Designing a minibinder against a Burkholderiales plasmid stabilization protein

Target sequence: MITVREFAYSARFAADLKSAPADVQSAVKEALRKLQTNPLAKSLRLHPLKGMPKPAIWKIDVFANKSWQISFEIVGDRAELKRLGTHKSIDRDPR

Starting design, a 92-residue minibinder: NEAKEELRNLIEEYLKGDKKAKRKALRLIKKFYKKHPEEFEEVISSVRKENLKLQKEIMKNEEVRKNPEKQEKFELLSELLTSVDFIIIDLQ

The site combined the target's N-terminal loop (T3, V4, R5), the following strand (F7, Y9) and a helical surface running from A14 to T37. Binder helix 3 lay against the loop, while helix 5 covered the strand and the helical surface. All structures and effects on binding described here were computed, and none was measured in a laboratory. Each trial was made from the best design so far, called the reference.

Trial 1. F86Y+I89L, both in helix 5, gave a poorer predicted binder. F86 had nestled among target Y9, L17, V28, K29 and L32. The tyrosine hydrogen-bonded to the target backbone at Q25 and K29 but gave up Y9, V28 and L32. I89 had reached target Y9, A14, L17 and K18, whereas leucine kept only Y9. New contacts from binder L91 and Q92 apparently did not repay the lost hydrophobic packing.

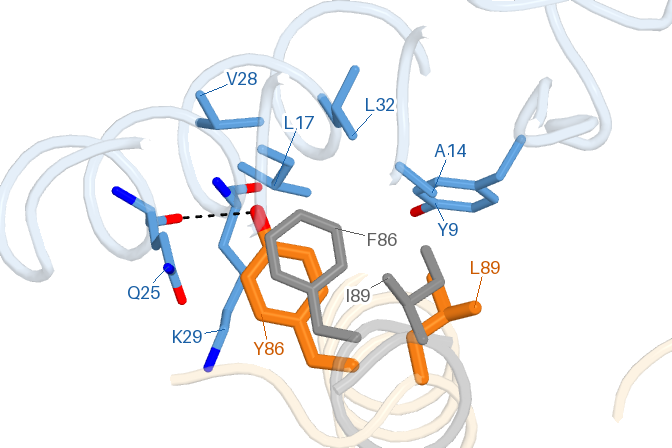
F86Y+I89L among target Y9, L17, Q25, V28, K29 and L32, with old side chains in gray, new ones in orange and target residues in blue. The close-ups each come from a single predicted structure, whose polar contacts are dashed; the text counts only contacts that most of the models share.

Trial 2. E75I, in helix 5, left predicted binding about the same. The glutamate had no lasting partner, and the isoleucine settled against target R33. Binder E79 lost its own contact with that arginine, so one contact may simply have replaced another. New hydrogen bonds to target Q36 and K18 brought no clear benefit, and the change was not kept.

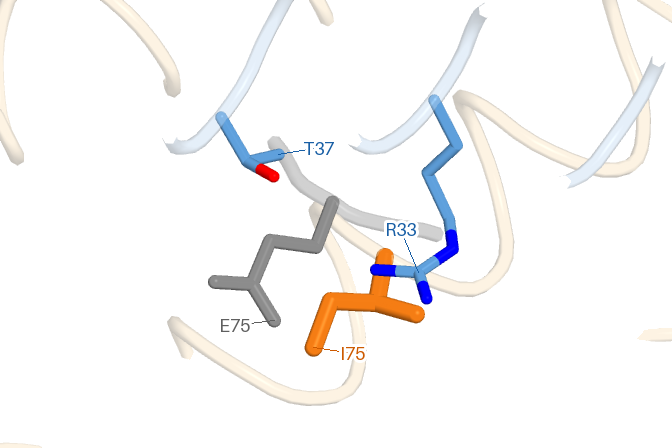
E75I beside target R33 and T37.

Trial 3. Q55M+D85G was computed to be strongly unfavorable. Q55, in helix 3, had hydrogen-bonded to the backbone of target V4, and D85, in helix 5, to target Y9. Neither replacement offered an equivalent polar group, and glycine also tends to loosen a helix. The variant could not be placed reliably on the target, and either change could have been responsible.

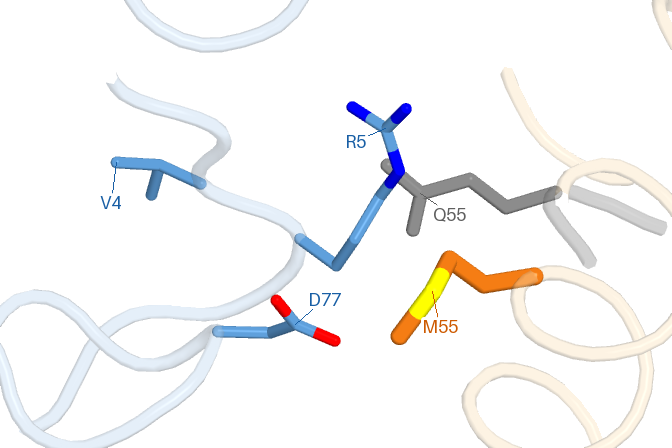
Q55M with target V4, R5 and D77.

Trial 4. M59E, in helix 3, was predicted to strengthen binding. The methionine had rested on target T3, whereas the glutamate formed a salt bridge with target R5. The close approach of binder K56 to that same positive charge disappeared, and binder E75 gained a salt bridge to target R33 and a hydrogen bond to T37. An acid probably suited this arginine-bearing loop better than a hydrophobic group did. This design became the reference.

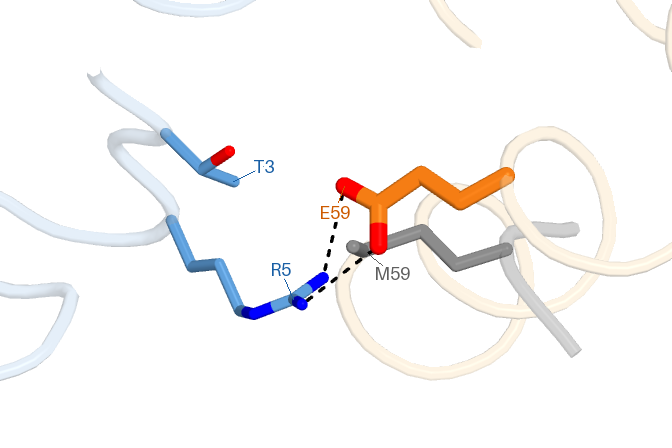
M59E near target T3 and R5.

Trial 5. E79R+D85Y, in helix 5, made a far poorer predicted binder, with no dependable bound arrangement. E79 had sat near the like charge of target E30 while leaning on R33, so arginine may have exchanged one repulsion for another. Tyrosine at binder position 85 put a bulky ring where a short acid had bonded to target Y9.

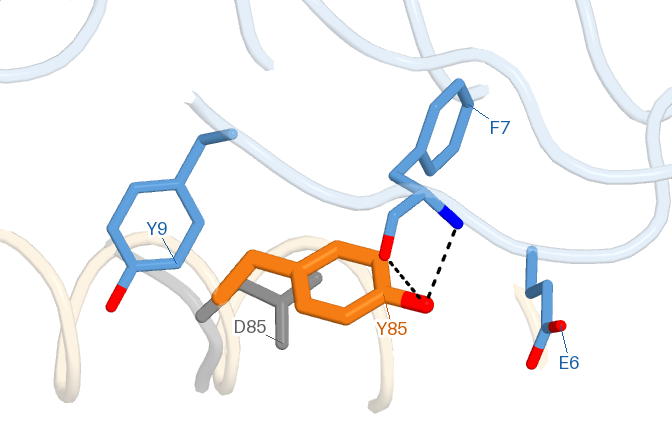
D85Y with target E6, F7 and Y9.

Trial 6. E79Q+S83I, also in helix 5, was predicted to weaken binding greatly. Glutamine removed the negative charge near target E30, and isoleucine added bulk where the serine had only grazed target K29. Crowding was a possible cause, but the modelled complex was too uncertain to show it.

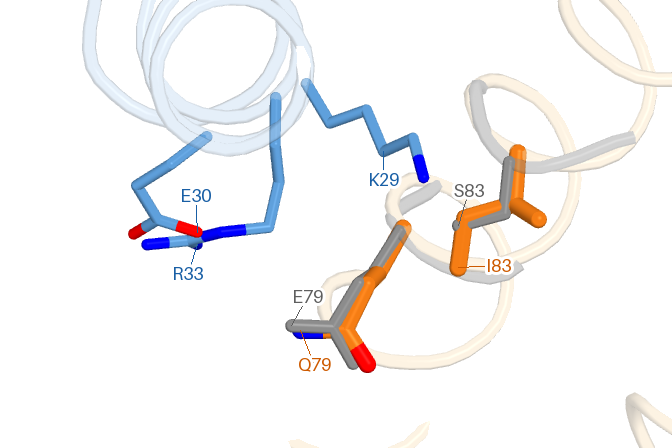
E79Q+S83I facing target K29, E30 and R33.

Trial 7. T82I, in helix 5, was computed to be highly unfavorable. The threonine had lain against target K29 and L32, where a more hydrophobic branched side chain would seem reasonable. Yet the variant found no convincing position on the target, and the earlier contacts did not explain why.

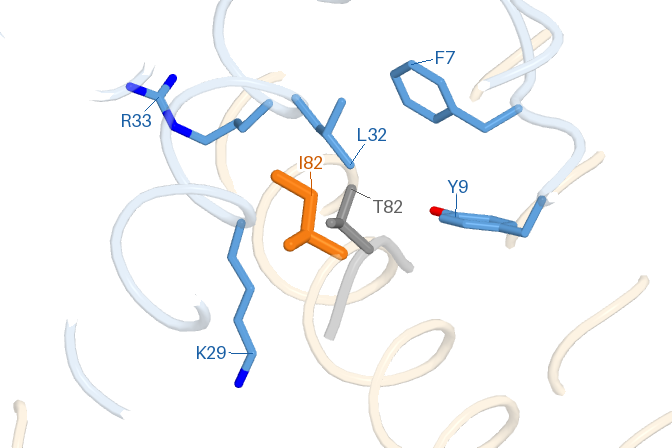
T82I laid onto the reference pose, with target F7, Y9, K29, L32 and R33.

Trial 8. With D85E+F86L, predicted binding fell sharply. Glutamate kept the charge but lengthened the side chain that had bonded to target Y9. Leucine stayed hydrophobic but offered less surface to target L17, V28, K29 and L32. No reliable complex emerged, suggesting that exact shape mattered at one or both positions.

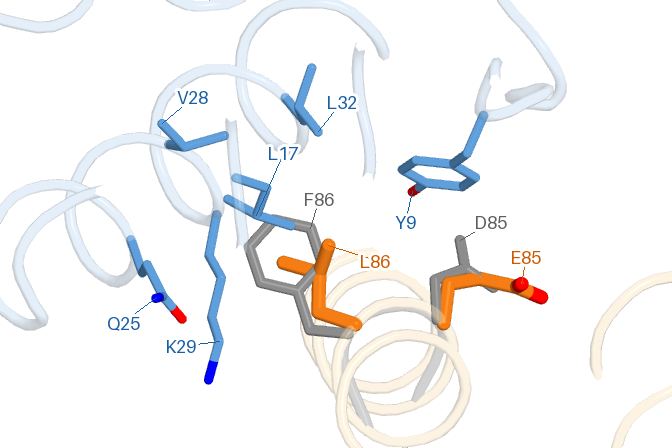
D85E+F86L laid onto the reference pose, with target Y9, L17, V28, K29 and L32.

Trial 9. K56E+F74R, in helices 3 and 5 respectively, was computed to be roughly neutral. The lysine had rested on target R5, and the glutamate only brushed it despite its complementary charge. Arginine lay against target T37 much as phenylalanine had. Hydrogen bonds to target V4 and T37 were lost, perhaps offset by a new contact with target E6 and less repulsion at E30. The reference stayed as it was.

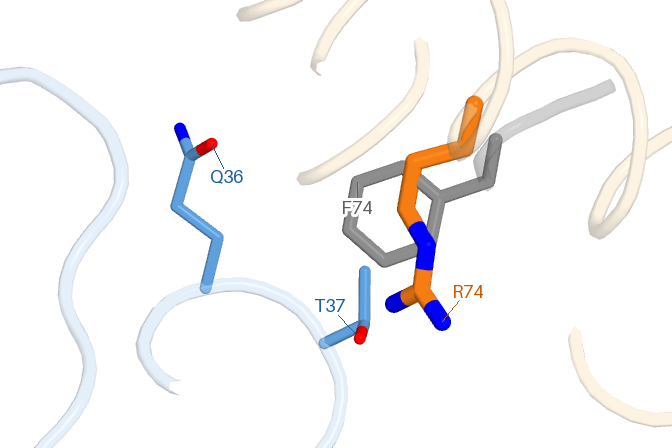
F74R beside target Q36 and T37.

Trial 10. L52F+D85Y gave a much poorer predicted binder. L52, in helix 3, had leaned on target R5, and D85 had bonded to target Y9. Aromatic rings may have been too large for either spot, although the binder's placement became too uncertain to tell.

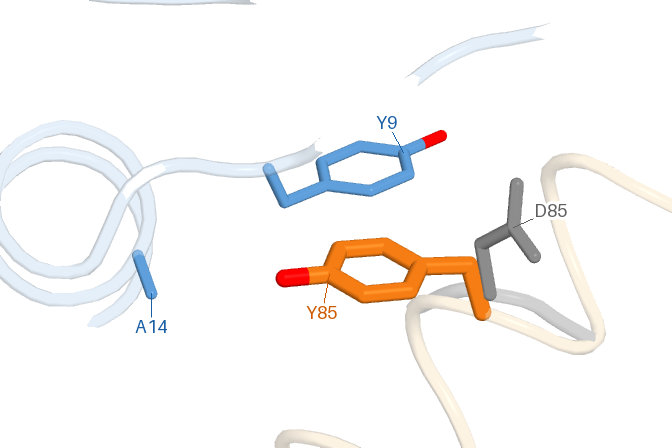
D85Y laid onto the reference pose, near target Y9 and A14.

Trial 11. E38K+E75I was computed to be favorable, and both changes were carried forward. Binder position 38, in helix 3, made no persistent target contact before or after. At position 75, the salt bridge to target R33 and the contacts with T37 gave way to isoleucine packing against R33, whose long side chain offers a partly nonpolar surface. Binder Q55 gained a hydrogen bond to target Q36, while binder E79 left R33. Since E75I alone had been neutral in the starting design, the gain may have depended on an indirect effect of E38K or on the presence of M59E.

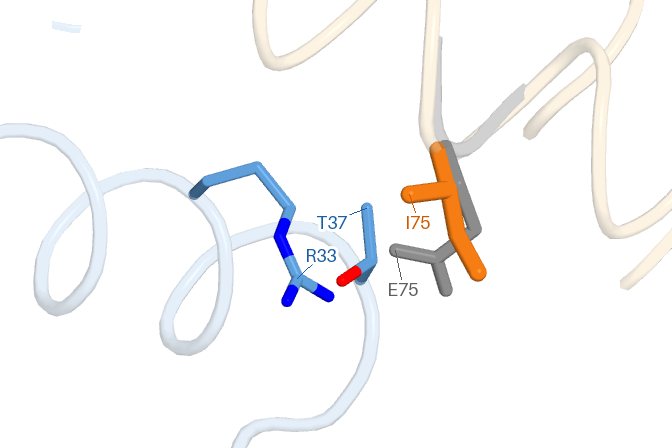
E75I with target R33 and T37.

Trial 12. D85P was predicted to weaken binding severely, and no trustworthy complex resulted. Proline could not reproduce the aspartate's hydrogen bond to target Y9. Lacking a backbone NH, it probably also distorted helix 5 immediately beside binder F86, so the loss could not be assigned to the missing bond alone.

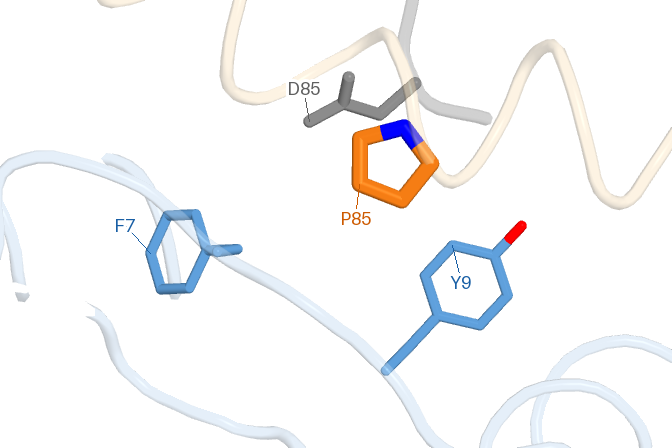
D85P next to target F7 and Y9.

Trial 13. E79Q+D85E was a far poorer predicted binder. Any relief from removing the charge near target E30 was not enough to preserve a well-defined complex, and the longer acid may have been misaligned with target Y9. Each change had appeared in an earlier unfavorable pair, but neither was tested alone.

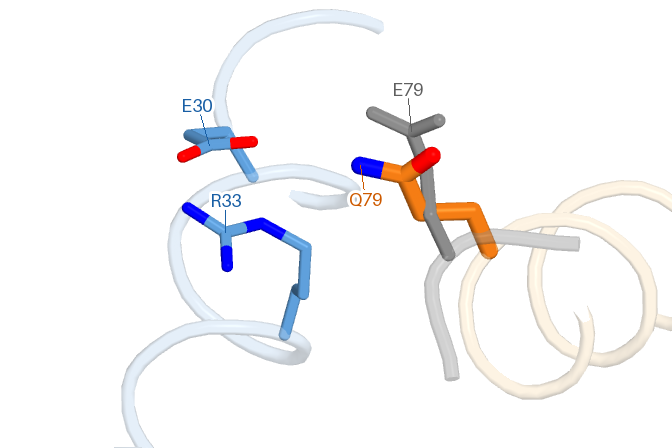
E79Q near target E30 and R33.

Trial 14. For E79L+F86R, the computed effect was strongly unfavorable. Leucine removed the acid near target E30, and arginine brought a positive charge to the hydrophobic patch of target L17, V28 and L32, next to K29. Burying that charge was a plausible cost, though there was no credible bound model in which to check it.

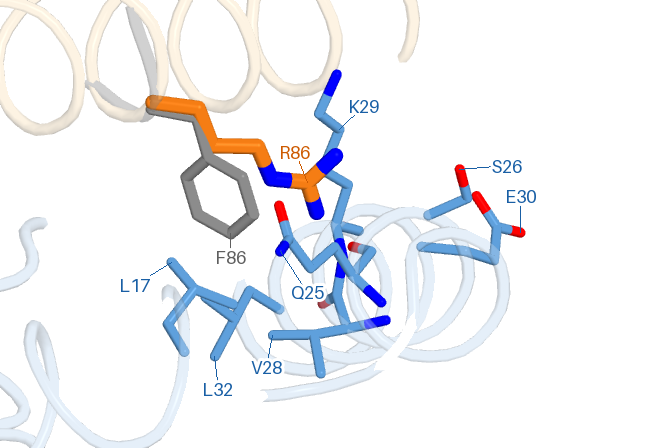
F86R laid onto the reference pose, among target L17, Q25, V28, K29 and L32.

Trial 15. E59D+I89A greatly weakened predicted binding and left the binder's position unresolved. The shorter acid may have struggled to keep the salt bridge with target R5. Alanine removed most of the side chain that had covered target Y9 and A14, so both binding helices may have lost grip together.

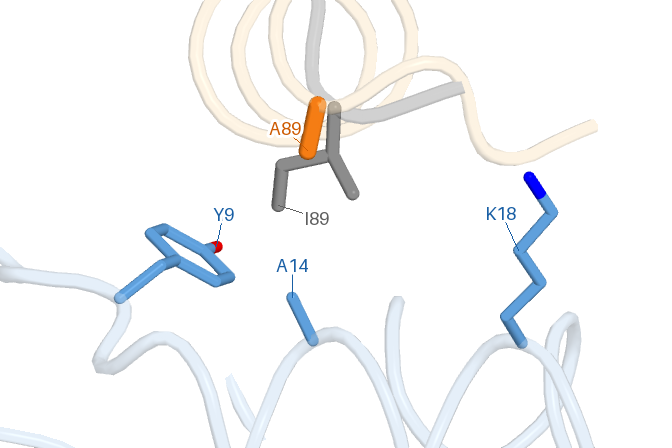
I89A with target Y9, A14 and K18.

Trial 16. E79D+T82I produced a better predicted binder, which became the reference. The shorter aspartate no longer approached target E30 closely and only skimmed R33. Isoleucine kept the threonine's contacts with target K29 and L32 and extended to F7 and R33. T82I alone had been highly unfavorable in trial 7, so its value appeared to depend on its surroundings. Shortening binder residue 79, one helical turn away, may have made room, but E38K+E75I had also arrived in the meantime.

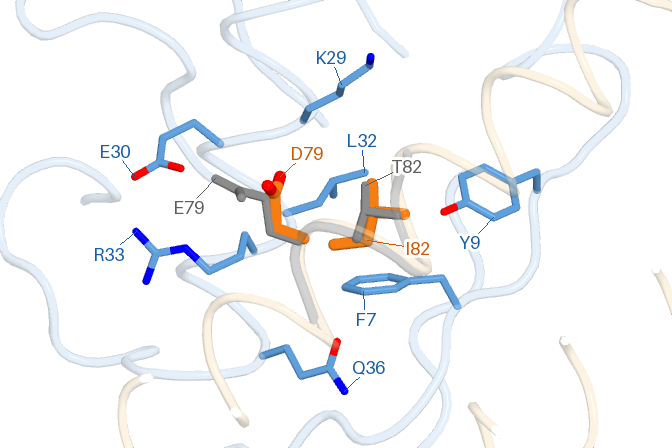
E79D+T82I against target F7, K29, E30, L32 and R33.

Trial 17. F86A+I89L was computed to be unfavorable. Alanine retained only a glancing contact with target K29, abandoning the ring's packing with Y9, L17, V28 and L32. Leucine again reached only target Y9, losing A14 and K18. As in trial 1, reduced hydrophobic coverage was the likely cause, with the share of each change unknown.

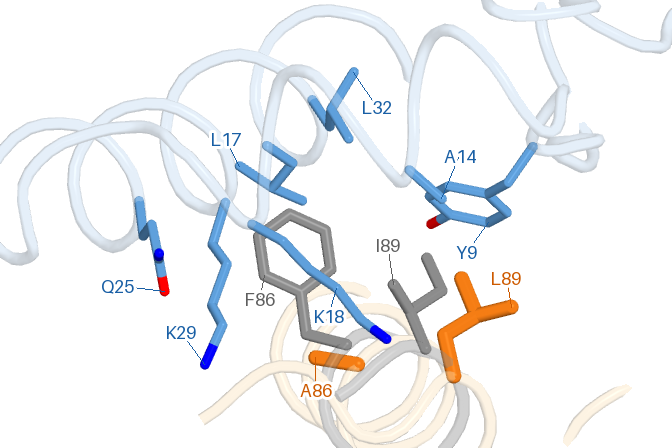
F86A+I89L with target Y9, A14, L17, K18, K29 and L32.

Trial 18. K22S+D90I made little difference to predicted binding and was not kept. Binder position 22, in helix 2, had no steady target partner in either form. At position 90, in helix 5, aspartate had grazed target K18, and isoleucine merely brushed K18 and Q25. Binder I75 gained contact with target T37, but the backbone of binder I89 lost its hydrogen bond to target K18, and binder D79 neared target E30. These small shifts may have cancelled.

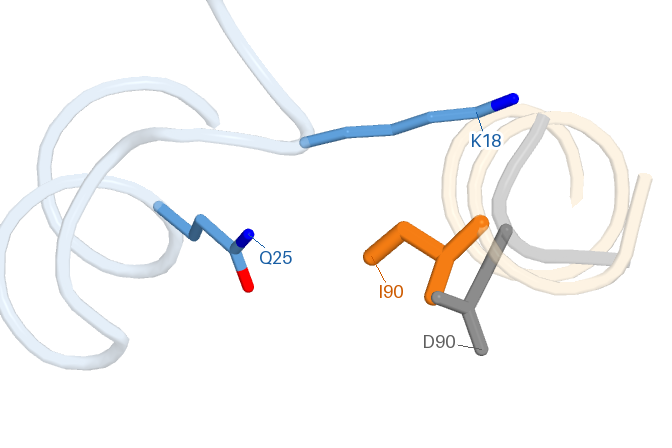
D90I near target K18 and Q25.

The best design came from trial 16 and carried E38K+M59E+E75I+E79D+T82I. It was a far better predicted binder than the starting design, and its interface was modelled with confidence.

Final sequence: NEAKEELRNLIEEYLKGDKKAKRKALRLIKKFYKKHPKEFEEVISSVRKENLKLQKEIEKNEEVRKNPEKQEKFILLSDLLISVDFIIIDLQ

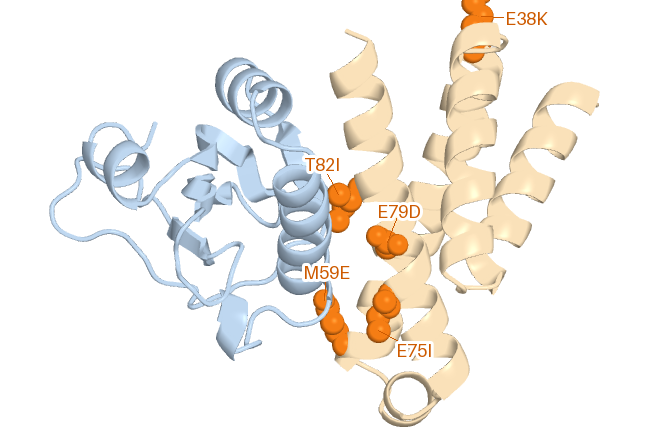
The whole final complex, with the target in pale blue, the binder in pale orange and side chains that differ from the start as orange spheres.

At the target's N-terminal loop, the predictions favored a helix 3 built around target R5. Binder E59 supplied the opposite charge, L52 and K56 lay against the arginine, and Q55 hydrogen-bonded to target V4 and Q36. M59E was the only change computed to be favorable on its own.

Along helix 5, the predictions favored closely fitted hydrophobic side chains: I75 against target R33, I82 reaching target F7 and L32, F86 in the patch around target L17, V28 and L32, and I89 over target Y9 and A14. Short acids accompanied them, with D85 bonded to target Y9 and D79 held back from target E30. The gains with I75 and I82 appeared only alongside E38K and E79D respectively, which argued for keeping those pairs together.

The predictions disfavored every variant that replaced binder D85, F86 or I89, or removed the acid at position 79, even when the substitution looked conservative, although nearly all that evidence came from paired changes. Changes at binder positions 22, 56, 74 and 90 were tolerated but brought no predicted gain.